A nanobody against a PTS EIIB type-2 domain-containing protein

The target, from the Terrabacteria group, is modelled with this sequence: MSQTILVACGTGVATSTHVATALTARLKERGLAVQTKQCRVQDITANLAGVSLVVSTAAAPDSLPVPVLSGVPLLTGIGADDLVDSAESILREKS

The starting nanobody is: EVQLVESGGGVVQPGGSLRLSCVASRISSSLYAMAWYRQTPGNQRDWLATIAKSGSAVYADSVKGRFTVSRDNAKNTVYLQMNSLRPEDTALYYCRDQIYNYWGQGTLVTVSS

In silico complex, binder last:
Amino acid sequence: MSQTILVACGTGVATSTHVATALTARLKERGLAVQTKQCRVQDITANLAGVSLVVSTAAAPDSLPVPVLSGVPLLTGIGADDLVDSAESILREKS
Amino acid sequence: EVQLVESGGGVVQPGGSLRLSCVASRISSSLYAMAWYRQTPGNQRDWLATIAKSGSAVYADSVKGRFTVSRDNAKNTVYLQMNSLRPEDTALYYCRDQIYNYWGQGTLVTVSS
């Protein structure tokens, strides 16, 4: 049973694809198989069905019913392991 | 609902030193990557340094060699050691949770000649 991460960006598709690909690969190294969906930040609330976690590189709406993490560490490389650790913790708690 | 509180700001002479602290409370899990920023009136917040949970750190060129970020994970506290302070370091200093995007309220540092 795999969980879904919604990856949201405020800009182009390449940025959200990079984050989704990197996150999936790093979680797989941790023994977690996940699916990803991608959307623009303004579309997050319309795309939450079945979503366990939102990872956004831009400001996301406050008070979402699922956890929200910054995707920026996967773009810059600073704190990338910390992001993946936090995502892993959230996903294992929900499974 | 992490709460971040900065402290340690004050008035210091040029060439002096200060140590800032950022204490995180209401943590339900580990404290992850943390960053320091500063802001002068009328300007955007400037990134200074980021420290990962592992202790690995990276610095902006403007402070490299003068500022050192460190952390005590048992106390959920991040520190900024500021040495060789200059009048241009006068600013409101913020810590930021880099993973969850929470900000503290800031602590004021004034470097006066």

The site comprises a target strand bearing Val68, Leu69 and Ser70, a loop bearing Ile78 and Gly79, and helical residues including Pro73, Asp82, Leu83 and Ser86. At the outset, binder Tyr32 and Ala33 (CDR1) and Lys53 (CDR2) gather around Asp82, while Thr50 and Val58 (CDR2) rest against Ile78. Binder Ile99 and Tyr100 (CDR3) span strand and helix. Numbering is sequential along each chain, not by an antibody scheme.

All structures and binding outcomes here are computer predictions, not measurements. Each candidate is built from and compared with the incumbent, the best design so far.

Relative to the starting design, Val58→Pro is predicted to bind worse. The valine lies against target Ile78, whereas the proline candidate cannot be placed reliably. Proline restricts the backbone and lacks an amide hydrogen, so it may distort this part of CDR2.

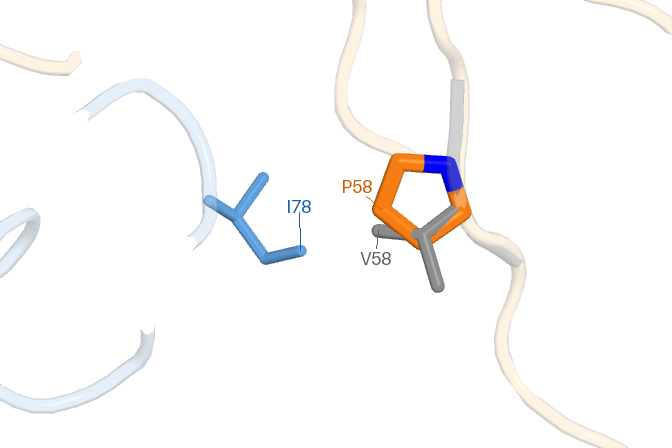
Val58→Pro is overlaid on the earlier pose, with the old side chain gray, the new one orange and target Ile78 blue. The close-ups each come from a single predicted structure, whose polar contacts are dashed; the text follows the consensus of the predictions, so the two can differ.

For the Asn101→Met candidate, predicted binding to the target improves. The asparagine only grazes target Ser70, but methionine lies along Val68, Leu69 and Ser70. A longer, flexible, nonpolar side chain plausibly suits this largely hydrophobic strand. The candidate becomes the incumbent.

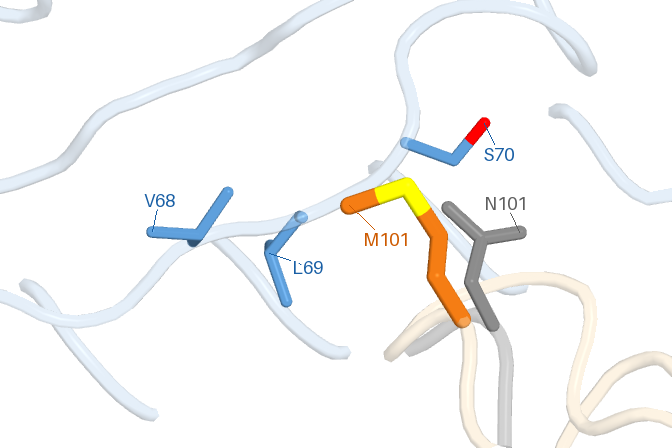
Asn101→Met is shown with target Val68, Leu69 and Ser70.

With Tyr32→Met/Ile99→Val/Tyr100→Asn present, the binder's hold is predicted to loosen. Met32 keeps target Asp82 but gives up Asp85 and Ser86, and Asn100 scarcely reaches Leu69 and Ser86. Val99 preserves the isoleucine's contacts, including the backbone hydrogen bond to target Ser70. Binder Lys53 gains a salt bridge to Asp85, apparently too little to offset the thinner packing, though no single edit can be blamed.

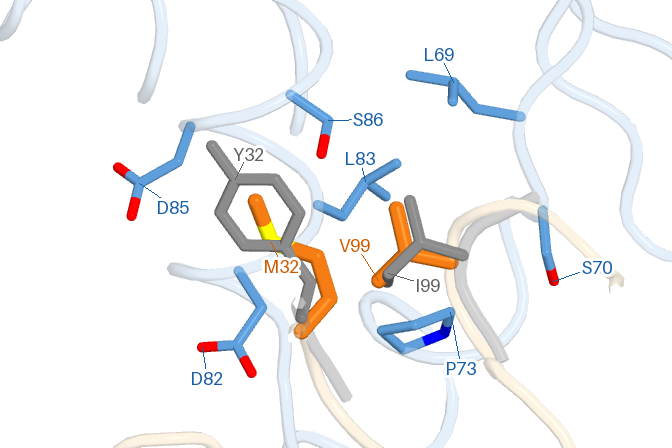
Ile99→Val and Tyr32→Met appear with target residues including Ser70, Asp82, Leu83, Asp85 and Ser86.

Relative to the incumbent, Tyr100→Trp is expected to bind far worse. The tyrosine sits against target Leu69 and Ser86, and with tryptophan no dependable arrangement emerges. The double ring may be too bulky for the space between strand and helix.

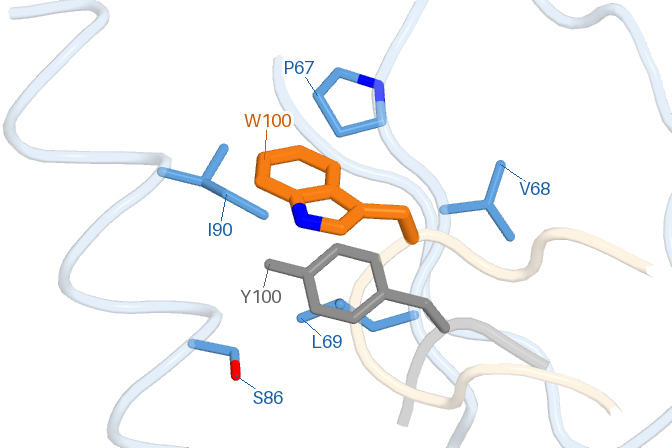
Tyr100→Trp is shown with target Pro67, Val68, Leu69, Ser86 and Ile90.

For Ala52→Phe, computed binding deteriorates sharply. The alanine lightly brushes target Ile78, Gly79 and Asp82, while phenylalanine leaves the binder's position uncertain. The gap beside the target loop is likely too narrow for a ring.

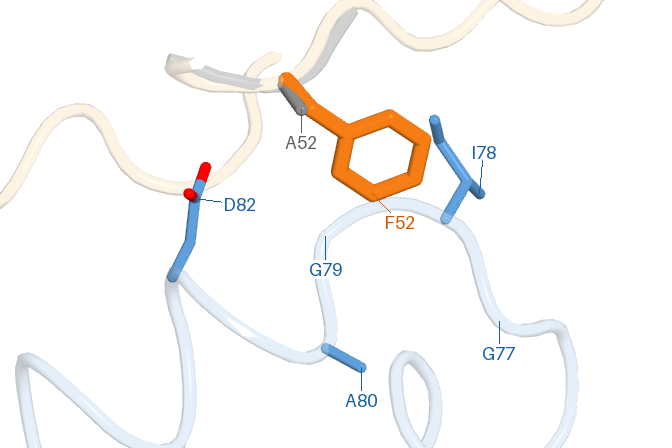
Ala52→Phe is overlaid on the earlier pose near target Ile78, Gly79 and Asp82.

With Lys53→Ser in place, the hold on the target is expected to loosen greatly. Serine keeps the backbone hydrogen bond to target Asp82 and adds one from its side chain, and binder Ile99 gains contact with Pro73. These apparently favorable contacts do not explain the result.

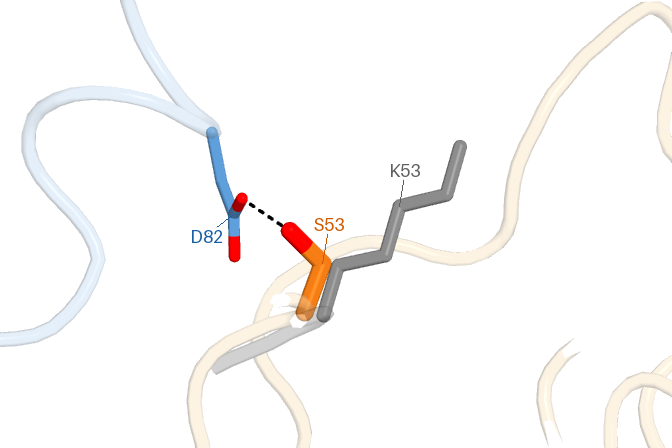
Lys53→Ser is shown with target Asp82.

Compared with the incumbent, Tyr32→Phe/Ala57→Asn/Tyr100→Phe is predicted to bind worse. Phe32 retains target Asp82 and Asp85 but loses Ser86, position 57 remains at the fringe of Ile78, and Phe100 still meets Leu69 and Ser86. The missing tyrosine hydroxyls could matter beside this polar helix face, but their effects cannot be separated from that of Asn57.

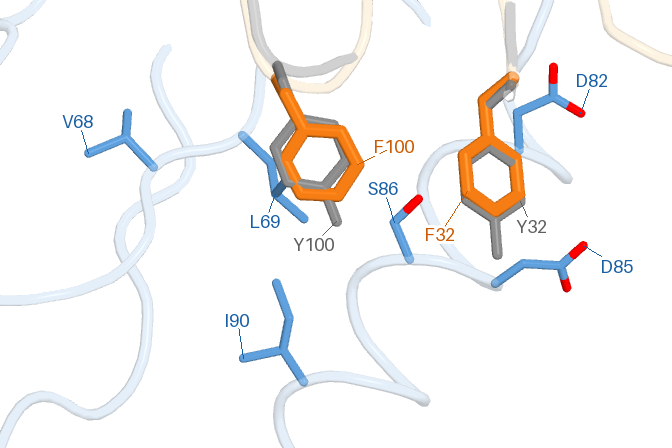
Tyr100→Phe and Tyr32→Phe appear with target residues including Leu69, Asp82, Asp85 and Ser86.

For Tyr32→Thr/Ala52→Val/Gln98→Glu, modelled binding improves. Thr32 only skims target Asp82 and Ser86, where tyrosine pressed against both and against Asp85. Val52 stays in light contact with Ile78, Gly79 and Asp82, as does Glu98 with Ser70 and Pro73. No new contact accounts for the gain, and no edit can be credited alone. All three join Met101 in the new incumbent.

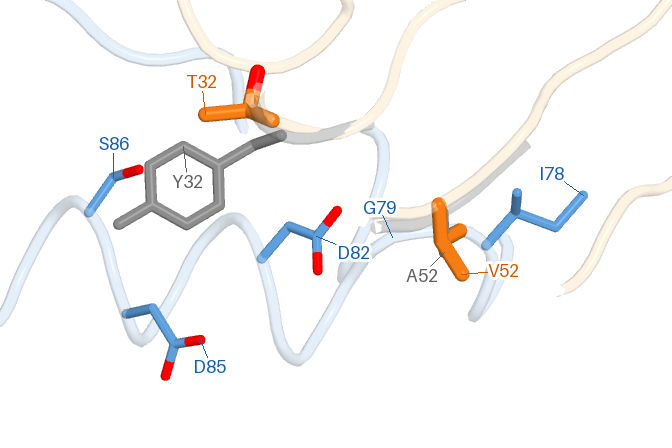
Tyr32→Thr and Ala52→Val appear with target Ile78, Gly79, Asp82, Asp85 and Ser86.

Given Ala33→Tyr/Val58→Leu/Met101→Tyr, the binder's hold is predicted to weaken greatly. The original residues engage target Asp82, Ile78 and the strand respectively, and the candidate finds no convincing fit. Crowding by a ring at position 33, whose backbone bonds to Asp82, is one possible cause among several.

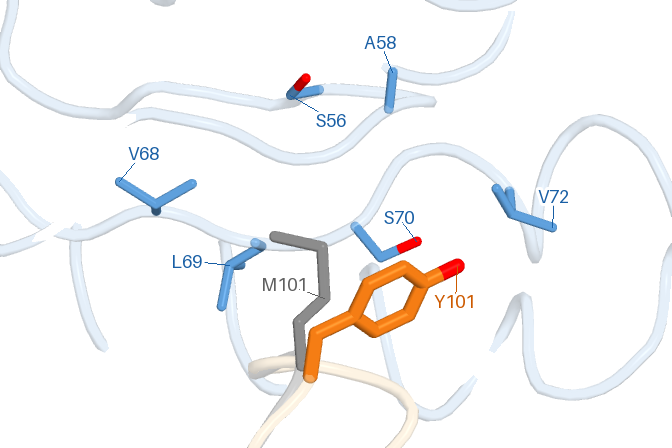
Met101→Tyr is overlaid on the earlier pose near target Val68, Leu69 and Ser70.

Relative to the incumbent, Thr50→Trp/Lys53→Asn/Met101→Thr is expected to bind far worse. In the incumbent, Thr50 meets target Ile78, Lys53 holds Asp82 and forms a salt bridge with Asp85, and Met101 covers the strand. The candidate's placement is unresolved. Added bulk at 50, lost charge at 53 and shorter reach at 101 could each contribute.

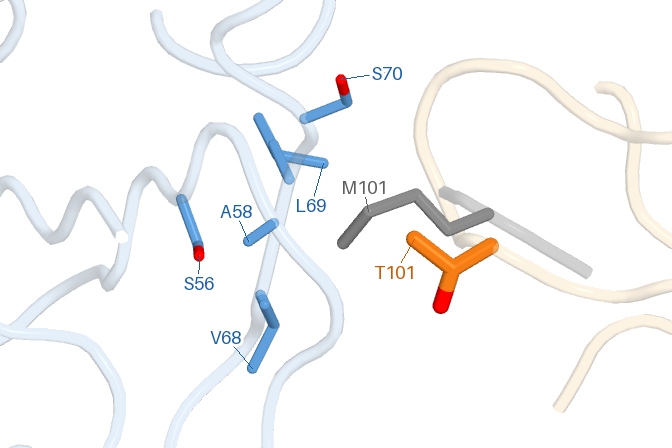
Met101→Thr is overlaid on the earlier pose near target Val68, Leu69 and Ser70.

For Glu98→Lys, predicted binding deteriorates severely. The glutamate has only marginal contact with target Ser70 and Pro73, and the lysine candidate yields no trustworthy complex. Such faint contacts explain little, though the charge reversal might disturb the shape of CDR3.

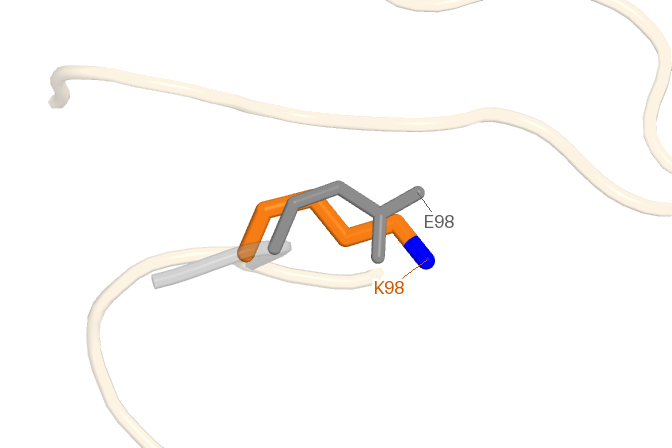
Glu98→Lys is overlaid on the earlier pose, with no target residue near enough to draw.

With Thr32→Gln present, the hold is expected to loosen greatly. Threonine sits just within reach of target Asp82 and Ser86, whereas glutamine leaves the docking in doubt. Size alone is an unlikely reason, since earlier incumbents accommodate tyrosine. The compact, branched threonine may better support this version of CDR1.

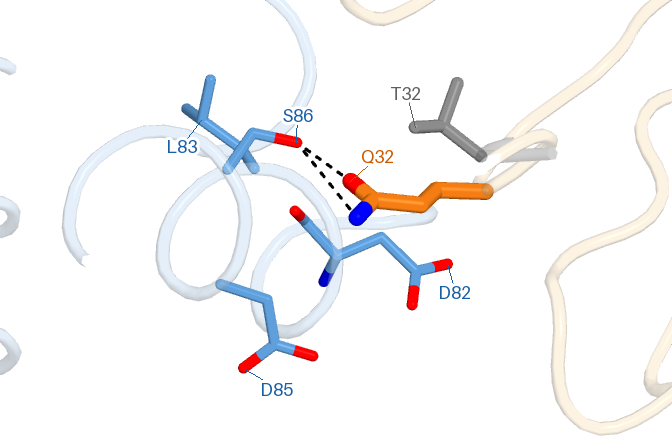
Thr32→Gln is shown with target Asp82, Leu83, Asp85 and Ser86.

Relative to the present incumbent, Lys53→Ser is predicted to bind better. Serine gives up the lysine's packing against target Asp82 and its salt bridge with Asp85, but keeps the backbone hydrogen bond to Asp82 and adds a side-chain one. A hydroxyl suits a carboxylate, yet the same bonds accompany a large predicted loss before Thr32, Val52 and Glu98 arrive. The benefit therefore seems to depend on one or more of those residues. Ser53 is carried forward.

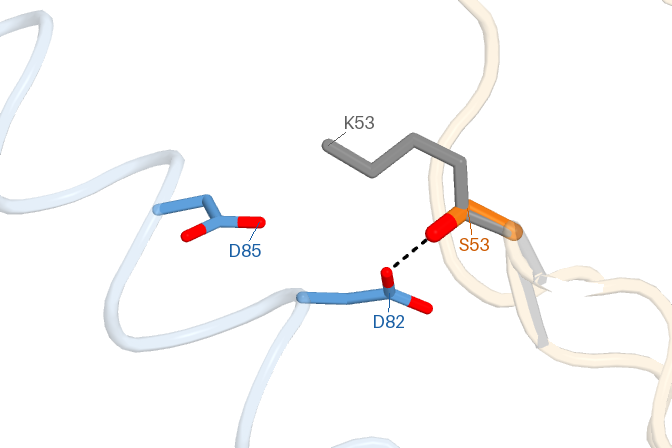
Lys53→Ser is shown with target Asp82 and Asp85.

For Tyr100→Met, computed binding deteriorates sharply. Methionine makes no lasting contact where tyrosine meets target Leu69 and Ser86. Binder Ala33 also loses its packing against Asp82, and Ile99 against Leu69, suggesting that the ring helps seat the wider interface.

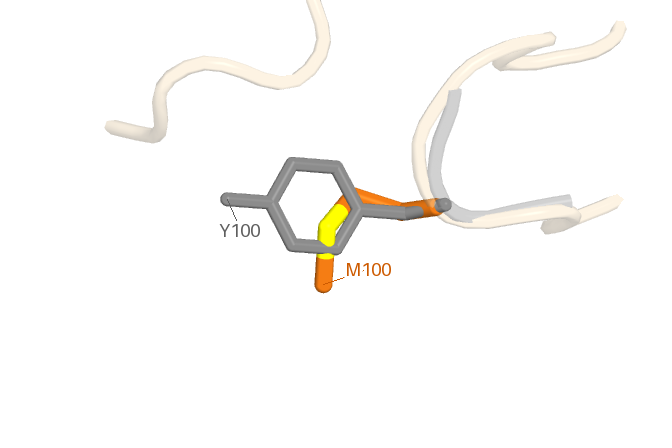
Tyr100→Met is shown with the old binder overlaid on the new pose and no target residue near enough to draw.

Given Ala33→Gly/Glu98→Lys/Tyr100→Gln, the binder's hold is predicted to slacken greatly. The edits remove a methyl group beside target Asp82, reverse a charge near Ser70 and Pro73, and take the ring from Leu69 and Ser86. No reliable pose results. Lys98 is already unfavorable alone, so the share of the other edits is unknown.

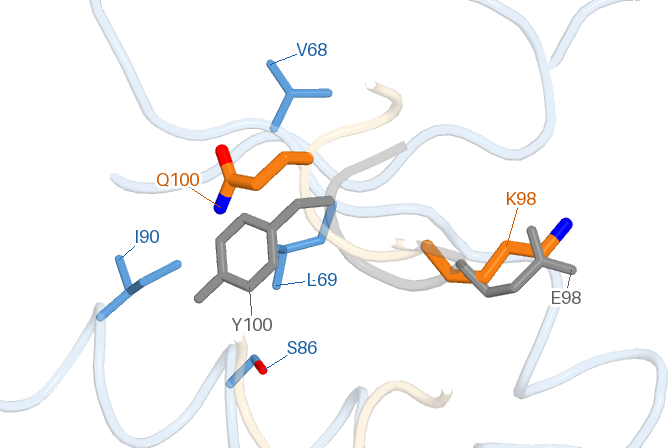
Glu98→Lys and Tyr100→Gln are overlaid on the earlier pose near target Val68, Leu69, Ser86 and Ile90.

Compared with the incumbent, Val58→Ile is expected to bind about the same. Both branched, nonpolar side chains lean on target Ile78, and the extra carbon seems to add nothing useful. The incumbent keeps Val58.

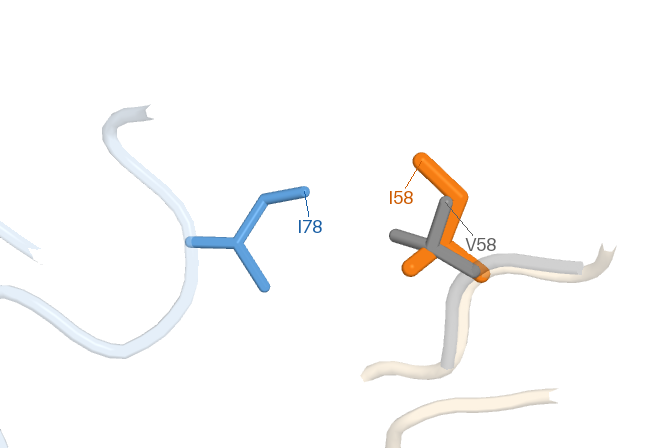
Val58→Ile is shown with target Ile78.

For Thr32→Asn/Val58→Tyr/Glu98→Phe, modelled binding deteriorates severely. Two light contacts become firmer: Asn32 hydrogen-bonds to target Ser86, and Phe98 settles against Pro73 and Ile78. Tyr58 retains Ile78. Elsewhere, binder Tyr100 gains target Ile90, while Ile99 loses Pro73. Phe98 may displace its neighbor, but the contacts do not explain so large a decline.

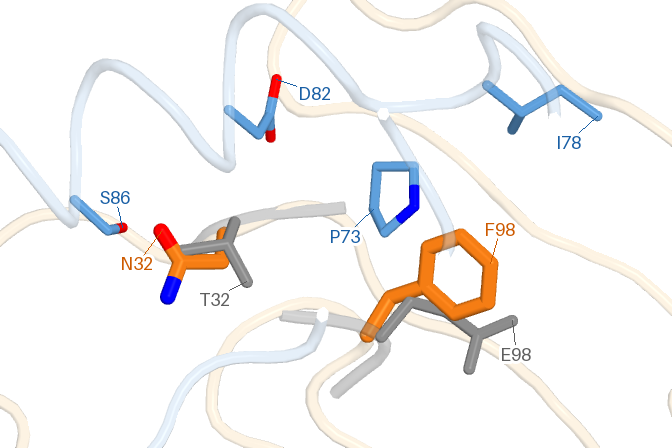
Glu98→Phe and Thr32→Asn appear with target Pro73, Ile78, Asp82 and Ser86.

With Ser53→Asp in place, the hold is expected to loosen greatly. Serine bonds to target Asp82 through both backbone and side chain, while the aspartate candidate has no well-defined position. Replacing a hydrogen-bond donor with a carboxylate likely brings repulsion from target Asp82 and nearby Asp85.

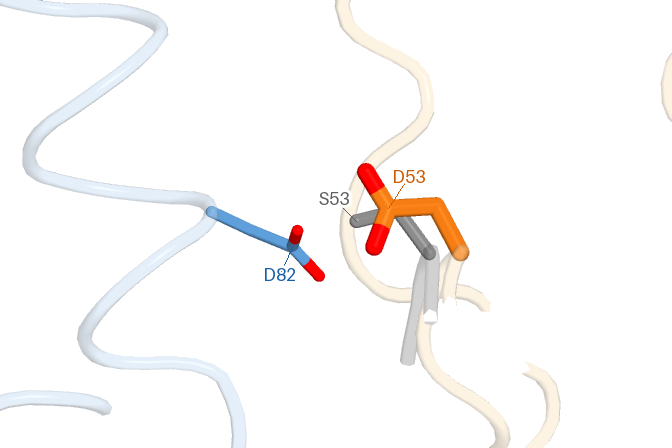
Ser53→Asp is overlaid on the earlier pose beside target Asp82.

The best design overall carries Tyr32→Thr/Ala52→Val/Lys53→Ser/Gln98→Glu/Asn101→Met. Its interface is modelled with confidence, and it is predicted to bind far better than the start.

Its sequence is: EVQLVESGGGVVQPGGSLRLSCVASRISSSLTAMAWYRQTPGNQRDWLATIVSSGSAVYADSVKGRFTVSRDNAKNTVYLQMNSLRPEDTALYYCRDEIYMYWGQGTLVTVSS

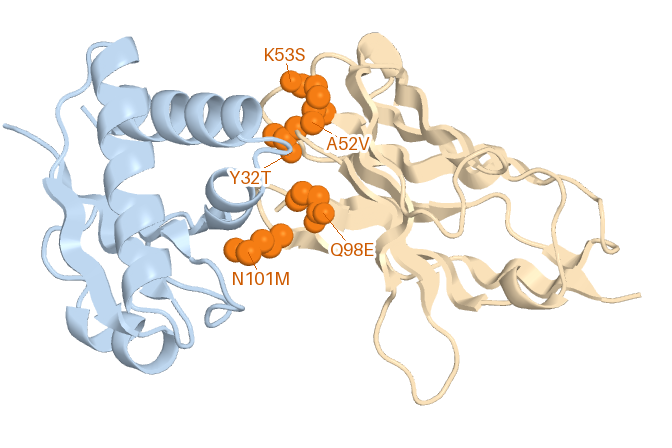
The whole final complex shows the target in pale blue, the binder in pale orange and the side chains that differ from the start as orange spheres.

The predictions favor a binder whose CDR3 lays a largely nonpolar surface across the target's strand and helix. Binder Ile99 pairs its backbone with target Ser70 and contacts Leu69, Pro73, Asp82 and Leu83. Position 100 does best with tyrosine against Leu69 and Ser86, and position 101 with a long, flexible methionine along Val68 to Ser70. Target Asp82 is held by the small binder residues Ala33 and Ser53, although serine is favored over lysine only in the design bearing Thr32, Val52 and Glu98. Target Ile78 is met by binder Thr50 and a branched aliphatic residue at 58, either valine or isoleucine.

The predictions disfavor proline at binder position 58, phenylalanine at 52, tryptophan or methionine at 100, glutamine at 32, lysine at 98 and an acidic residue at 53. They also favor keeping Thr32, Val52 and Glu98 together: these residues hardly meet the target, yet a single edit at any of their positions can greatly weaken predicted binding.